Side-chain edits at the interface of a minibinder and cytochrome c oxidase assembly factor 6

The surface covered by the binder is a helical face of mixed charged and hydrophobic residues, together with the loop that follows it, on cytochrome c oxidase assembly factor 6 from Saccharomycetales. All structures and effects on binding described here are computed, and none has been tested by experiment.

Target sequence: MGLFSSSSSQQSSTTVAPNRSKREQCWESRDLYLDCLEQNKIDNPNDVKKYQEELKKCQKQSDAFDRDCAKSWVSYFKDKYVVDLKKERFLREMEEKGGKQLPFPIQRK

Starting binder sequence: QNFSELLSEEIIEKNWKLFQEVLQNMDKYLENGKDPEFLEKFLSKYSSDQQEFIKAVFKIFLQ

Structure prediction before any mutation:
Amino acid sequence: MGLFSSSSSQQSSTTVAPNRSKREQCWESRDLYLDCLEQNKIDNPNDVKKYQEELKKCQKQSDAFDRDCAKSWVSYFKDKYVVDLKKERFLREMEEKGGKQLPFPIQRK
Amino acid sequence: QNFSELLSEEIIEKNWKLFQEVLQNMDKYLENGKDPEFLEKFLSKYSSDQQEFIKAVFKIFLQ
Repeated sequence: MGLFSSSSSQQSSTTVAPNRSKREQCWESRDLYLDCLEQNKIDNPNDVKKYQEELKKCQKQSDAFDRDCAKSWVSYFKDKYVVDLKKERFLREMEEKGGKQLPFPIQRK
Repeated sequence: QNFSELLSEEIIEKNWKLFQEVLQNMDKYLENGKDPEFLEKFLSKYSSDQQEFIKAVFKIFLQ
């Protein structure tokens, strides 16, 4: 039996499988949604007025993300996307000016 | 743009360890649903000048 992180879990394993597949579904839908945001140059998905047309292009991904993840996770990952994008731009600006790198990677998880 | 005056390279280097700590705690702040008490507790560890720096980083990265 496959388990998280590809390992077994005893919590709710008999009636509700360990949530490896549910968490993986959330992360897959999240990544497709965030990829769509990046492809359409949407810097802040919460700014619905500014990105009205671009967000429509990501509606299917948004629906899957909302379906597959808890609401608190959807809100968190959207906020994290905005922060991580700003970290990436800051890192790039610092490298251009002085060649420094921040010691932390930008990750979706 | 936001980085040119408040978070210039010189200011960040002077406060490098604090800047790293702020960004790590910003991730935790988001995970906790942006709880104002989390932010207040984090700020309480620092001097008034450091709190201004921390608030500037939060404002720039979370706006």

The binder has 63 residues, so every higher number below denotes a target residue and every other number a binder residue. Each variant is compared with its parent sequence, the best design up to that point.

The first variant is W16A+L23V+E31M+F61L. In the parent sequence, W16 rests on L102 and P103, L23 on K87 and F104, E31 on Y76, and F61 on K86, K87 and F90. The variant is predicted to bind worse. The binder shifts, A16 only grazes P103, V23 loses F104, L61 loses F90, and the D27–K87 salt bridge breaks. Shrinking three hydrophobic residues together may remove too much packing.

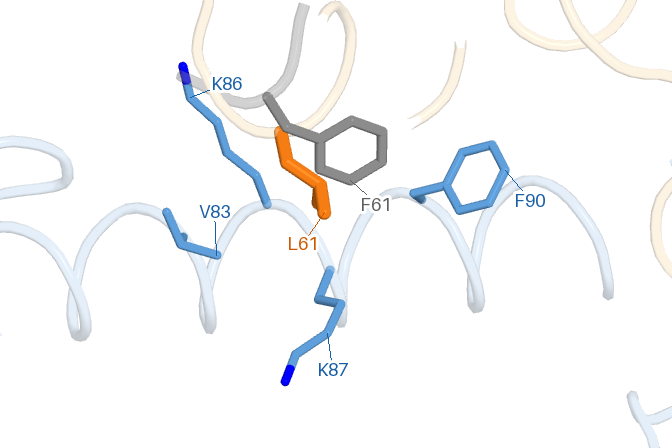
F61L beside V83, K86, K87 and F90, with the old side chain gray, the new one orange and target residues blue. These views use one predicted model apiece and draw its polar contacts as dashes; the discussion ignores those that don't recur across predictions.

E13N+E31R+F61W alters the residues touching K100, Y76 and the K86/K87/F90 patch, respectively. It is far less likely to bind, by the model. No reliable pose emerges, so new contacts cannot be assigned, although tryptophan may be too bulky for the patch.

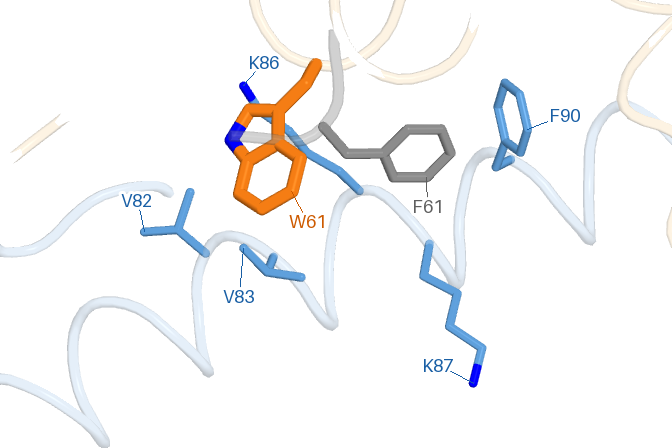
F61W with target residues V83, K86, K87 and F90.

W16V+K34L+F61W+Q63H changes the aromatic residues W16 and F61, along with K34, which pairs with D79, and Q63, whose backbone hydrogen-bonds to K86. These edits are expected to reduce affinity greatly. The binder's placement is uncertain, and lost loop packing, the missing charge or the larger ring could each contribute.

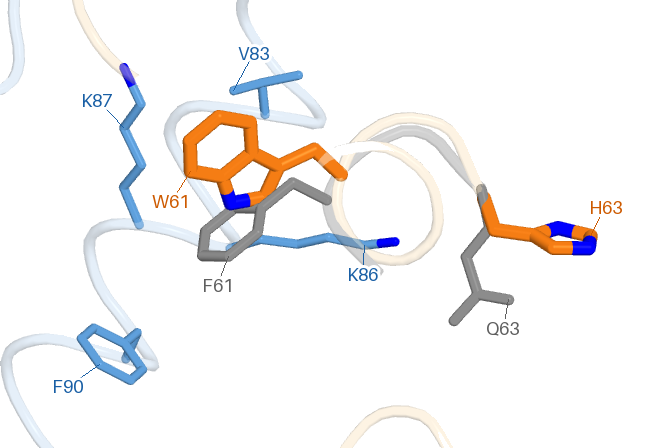
F61W and Q63H, overlaid on the parent pose, near K86, K87 and F90.

In F3V+E9A+Q20Y, the replaced F3 lies on F90, Q20 lies on P103, and E9 merely brushes M94, K97 and G98. Predicted binding is essentially unchanged, and the parent sequence stays. V3 leaves the target while Y20 and W16 reach F104, so loss and gain may cancel.

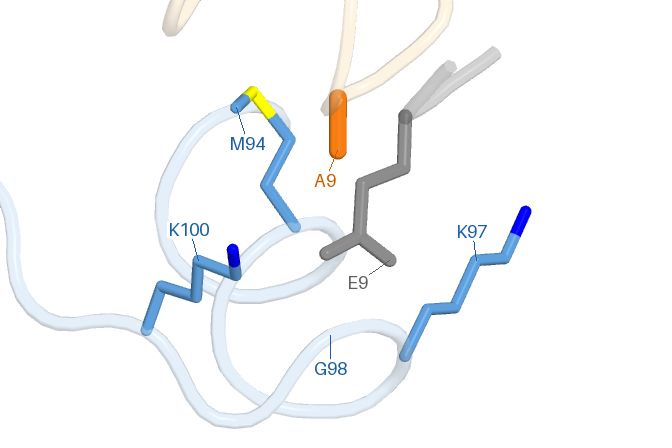
E9A near target residues M94, K97, G98 and K100.

E9M+Q20M+L62W revisits E9 and Q20 and adds L62, which sits at the margin of V83 and K86. This is a much poorer predicted binder. It has no dependable pose, and the modest contacts of the original residues do not explain so large an effect.

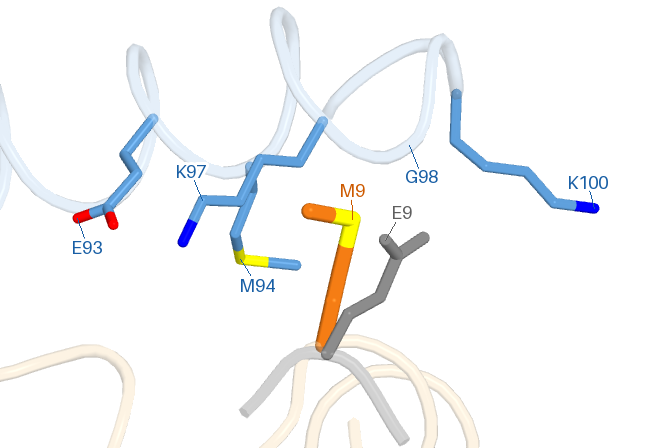
E9M alongside E93, M94 and K97 of the target.

F19I+L23T+E31I acts on the binder's first helix, where F19 meets F90 and L102, L23 meets K87 and F104, and E31 meets Y76. The variant is predicted to bind far worse and cannot be placed with confidence. All three new residues are β-branched, which may weaken the helix as well as reshape its hydrophobic face.

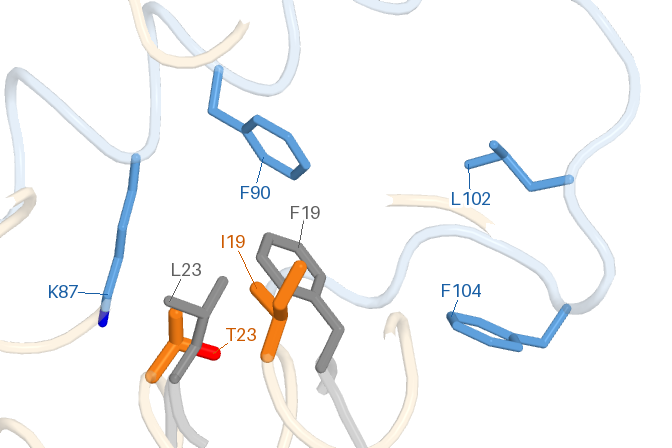
L23T and F19I with K87, F90, L102 and F104.

E9R+E13V+D27I+L30R combines edits near M94 and K100 with changes to D27, the salt-bridge partner of K87, and L30, which nestles among Y76, D79, K80 and V83. It is expected to reduce affinity sharply. No convincing complex forms, plausibly because a charge enters the snug site of L30 while an ion pair is lost.

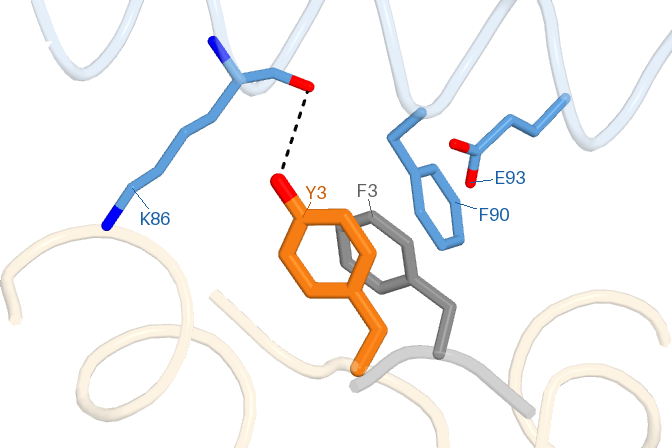
F3Y with target residues K86, F90 and E93.



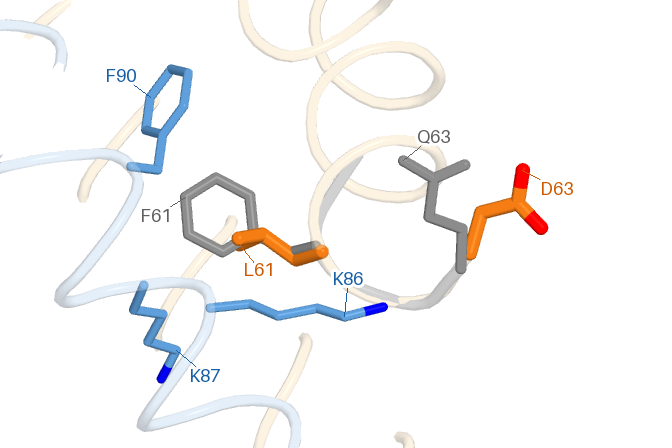
F61L and Q63D near K86, K87 and F90, with the parent overlaid on the new pose.



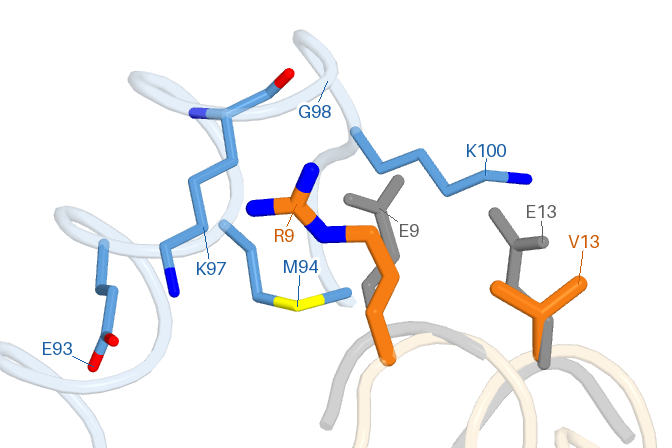
E9R and E13V, overlaid on the parent pose, near M94, K97 and K100.

Two variants of the same parent sequence precede that one. F3Y+E13L+Q63N replaces residues touching F90, K100 and K86, and is predicted to bind about equally well. Y3 keeps F90, L13 moves to M94, and the K86 contact fades. F3Y+W16Q+F61L+Q63D, which also edits the aromatic contacts with the target loop and helix, is a poorer predicted binder. The pose moves and Y3 and Q16 disengage, suggesting that lost packing is responsible.

E9K+L30Q+E31R+F61N edits the peripheral E9, the L30/E31 pair on Y76, and F61 on the K86/K87/F90 patch. By the model, binding becomes much less likely, and no pose is trustworthy. Polar amides are probably poor substitutes for the hydrophobic residues at 30 and 61.

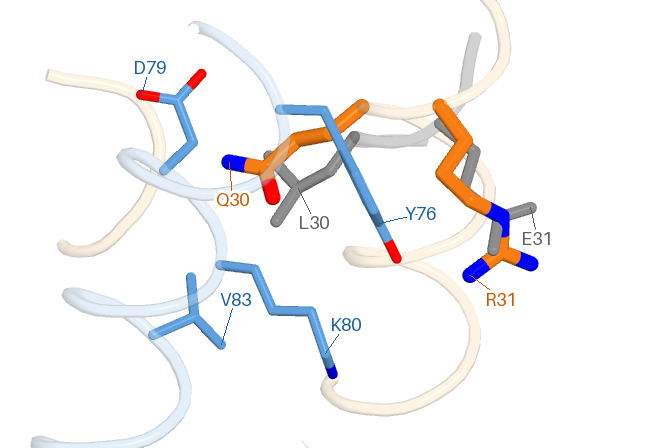
L30Q and E31R, overlaid on the parent pose, near Y76, D79, K80 and V83.

F3L+I60Y+F61D replaces two phenylalanines that touch F90, as well as I60, whose backbone bonds to K86. It is a far poorer predicted binder, with no settled placement. Despite the nearby lysines, aspartate may fit badly because their hydrocarbon stems and F90 present a nonpolar surface.

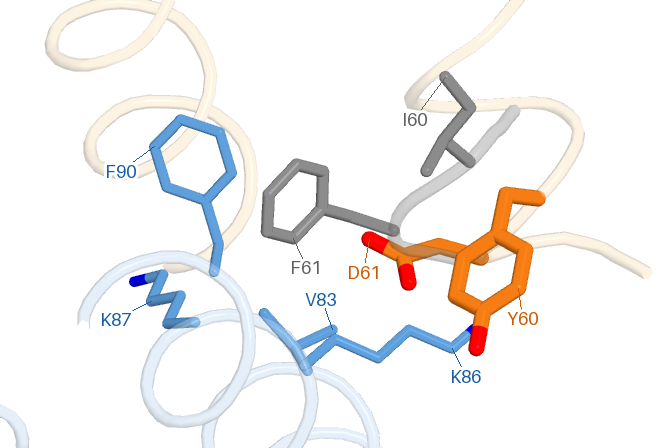
F61D and I60Y, overlaid on the parent pose, near K86, K87 and F90.

F3I+I12L+E31W+F61Q changes three neighbors of F90 and the E31 contact with Y76. Predicted binding is again much worse, and the pose is unresolved. The outcome fits a need for nonpolar packing at 61, although that edit is not isolated.

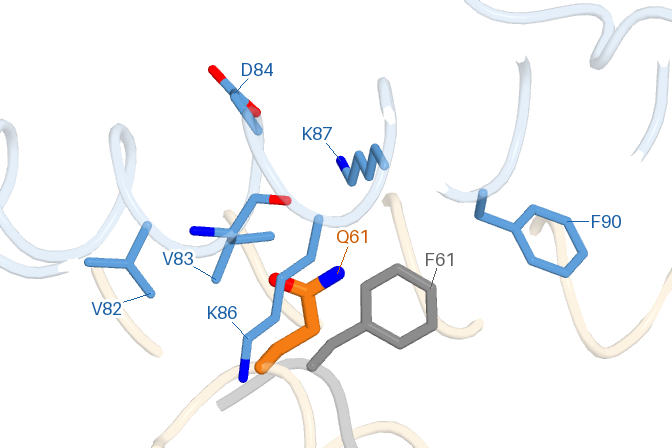
F61Q, overlaid on the parent pose, near V83, K86, K87 and F90.

E9K+I12V+E13L, still made on the starting design, alters the lightly engaged E9, I12 on F90 and E13 on K100. It is predicted to bind better and becomes the parent sequence. All three new residues contact M94, V12 retains F90, and K9 hydrogen-bonds to the backbone of E93. The gain probably reflects fuller burial of the methionine, helped by a lysine that offers both a nonpolar stem and a hydrogen-bond donor.

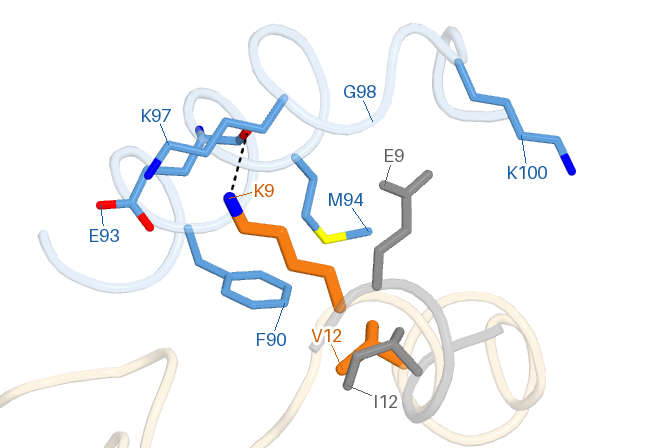
E9K and I12V with target residues F90, E93 and M94.

K9E+V12L+N32K+F38Y edits two of these M94 contacts, plus N32 and F38, which have no persistent target partner. The variant is less likely to bind, by the model. E9 keeps M94 but lacks the backbone bond, and L12 and L13 both lose M94. A new D27–K80 salt bridge apparently fails to compensate.

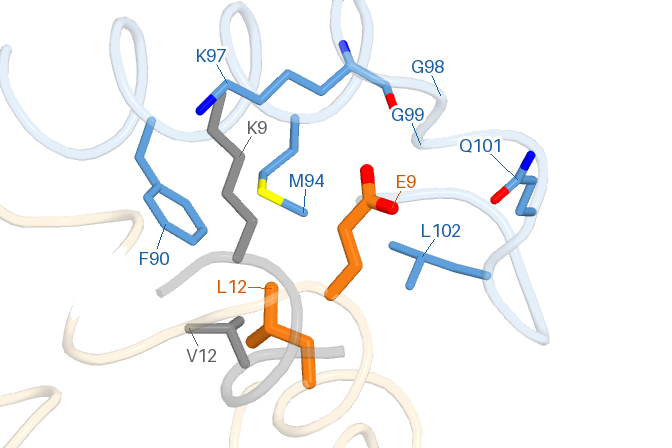
K9E and V12L near F90, M94, K97 and G98.

F3Y+W16A+Q20R replaces F3 on F90, Q20 at the edge of F104 and I106, and W16, which now spans L91, M94, L102 and P103. The edits are expected to reduce affinity. The binder shifts and none of the new side chains holds a lasting contact, so the lost packing seems to go unreplaced.

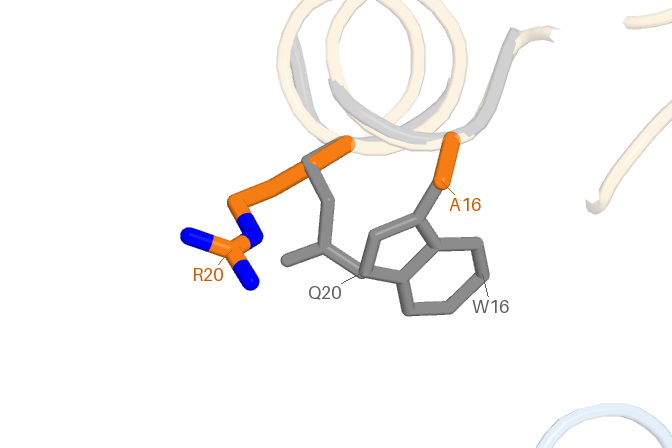
W16A and Q20R, with the parent overlaid on the new pose and no target residue in drawing range.

W16A+E31M+F61L+Q63N also removes that tryptophan, together with E31 on Y76, F61 on its helical patch and Q63 at K86. This is a better predicted binder, and it becomes the parent sequence. A16 lies against P103 and F104, M31 on Y76, and L61 on V83, K86 and K87, while N63 keeps the backbone bond. Elsewhere F3 gains R89, L7 gains F90, and K9 bonds to the backbone of G98. Smaller side chains may let the binder settle closer. Three of these edits also occur in the first variant, so their value seems to depend on context, such as retaining L23, adding N63 or having the new M94 contacts.

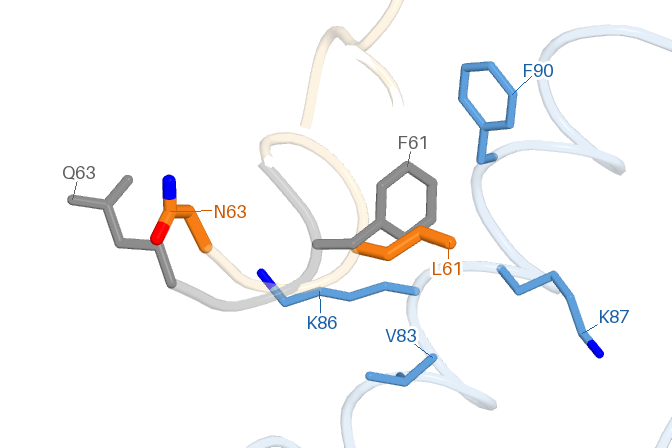
F61L and Q63N with V83, K86, K87 and F90.

M31E+V57I+I60K changes M31 on Y76, the noncontacting V57, and I60, now against F90. It is predicted to bind worse. E31 and K60 keep the same partners, but the pose moves, F3 loses R89 and F90, and K9 loses its bond to G98. Charged residues may suit these aromatic neighbors less well.

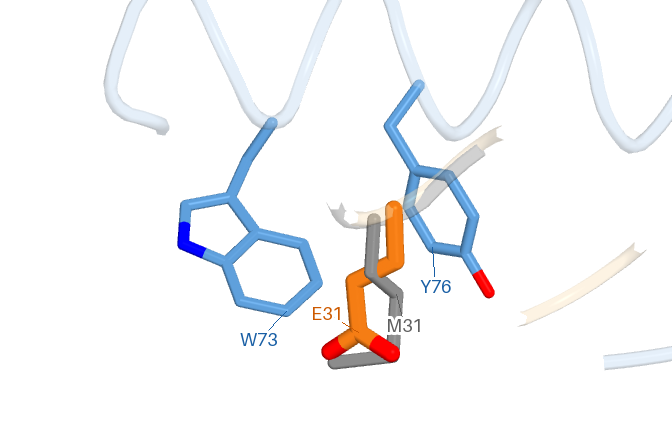
M31E beside target residues W73 and Y76.

The best design overall therefore carries E9K+I12V+E13L+W16A+E31M+F61L+Q63N. It is predicted to bind far better than the start, with a confidently modeled interface.

Final binder sequence: QNFSELLSKEIVLKNAKLFQEVLQNMDKYLMNGKDPEFLEKFLSKYSSDQQEFIKAVFKILLN

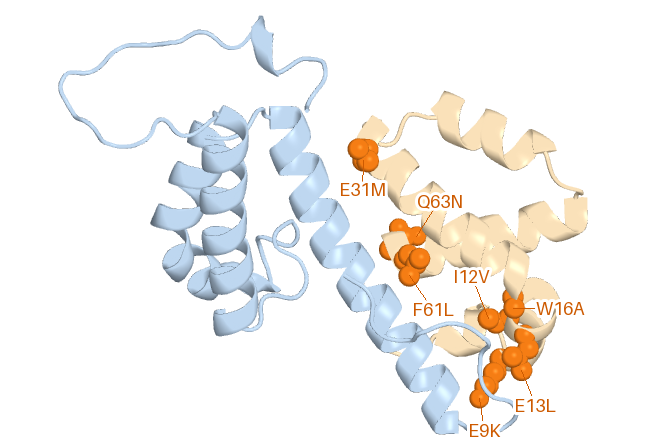
The final complex, with the target pale blue, the binder pale orange and side chains that differ from the start as orange spheres.

The predictions favor a continuous hydrophobic face against this target. Binder residues L30 and M31 cover Y76, L23 and L61 lie along the V83/K86/K87 stretch, and F3, L7, V12, F19 and I60 surround F90. Position 61 accepts phenylalanine or, in the right context, leucine, and alanine at 16 is favored only in a design where it still packs against the target loop. Polar contacts secure the ends, with lysine at 9 reaching the backbone around M94 and G98, and D27 and K34 pairing with K80 and D79. Because edits always come in groups, the cautions are inferences, but the predictions disfavor polar residues at 30 or 61, tryptophan at 61, and smaller β-branched residues at 19 and 23.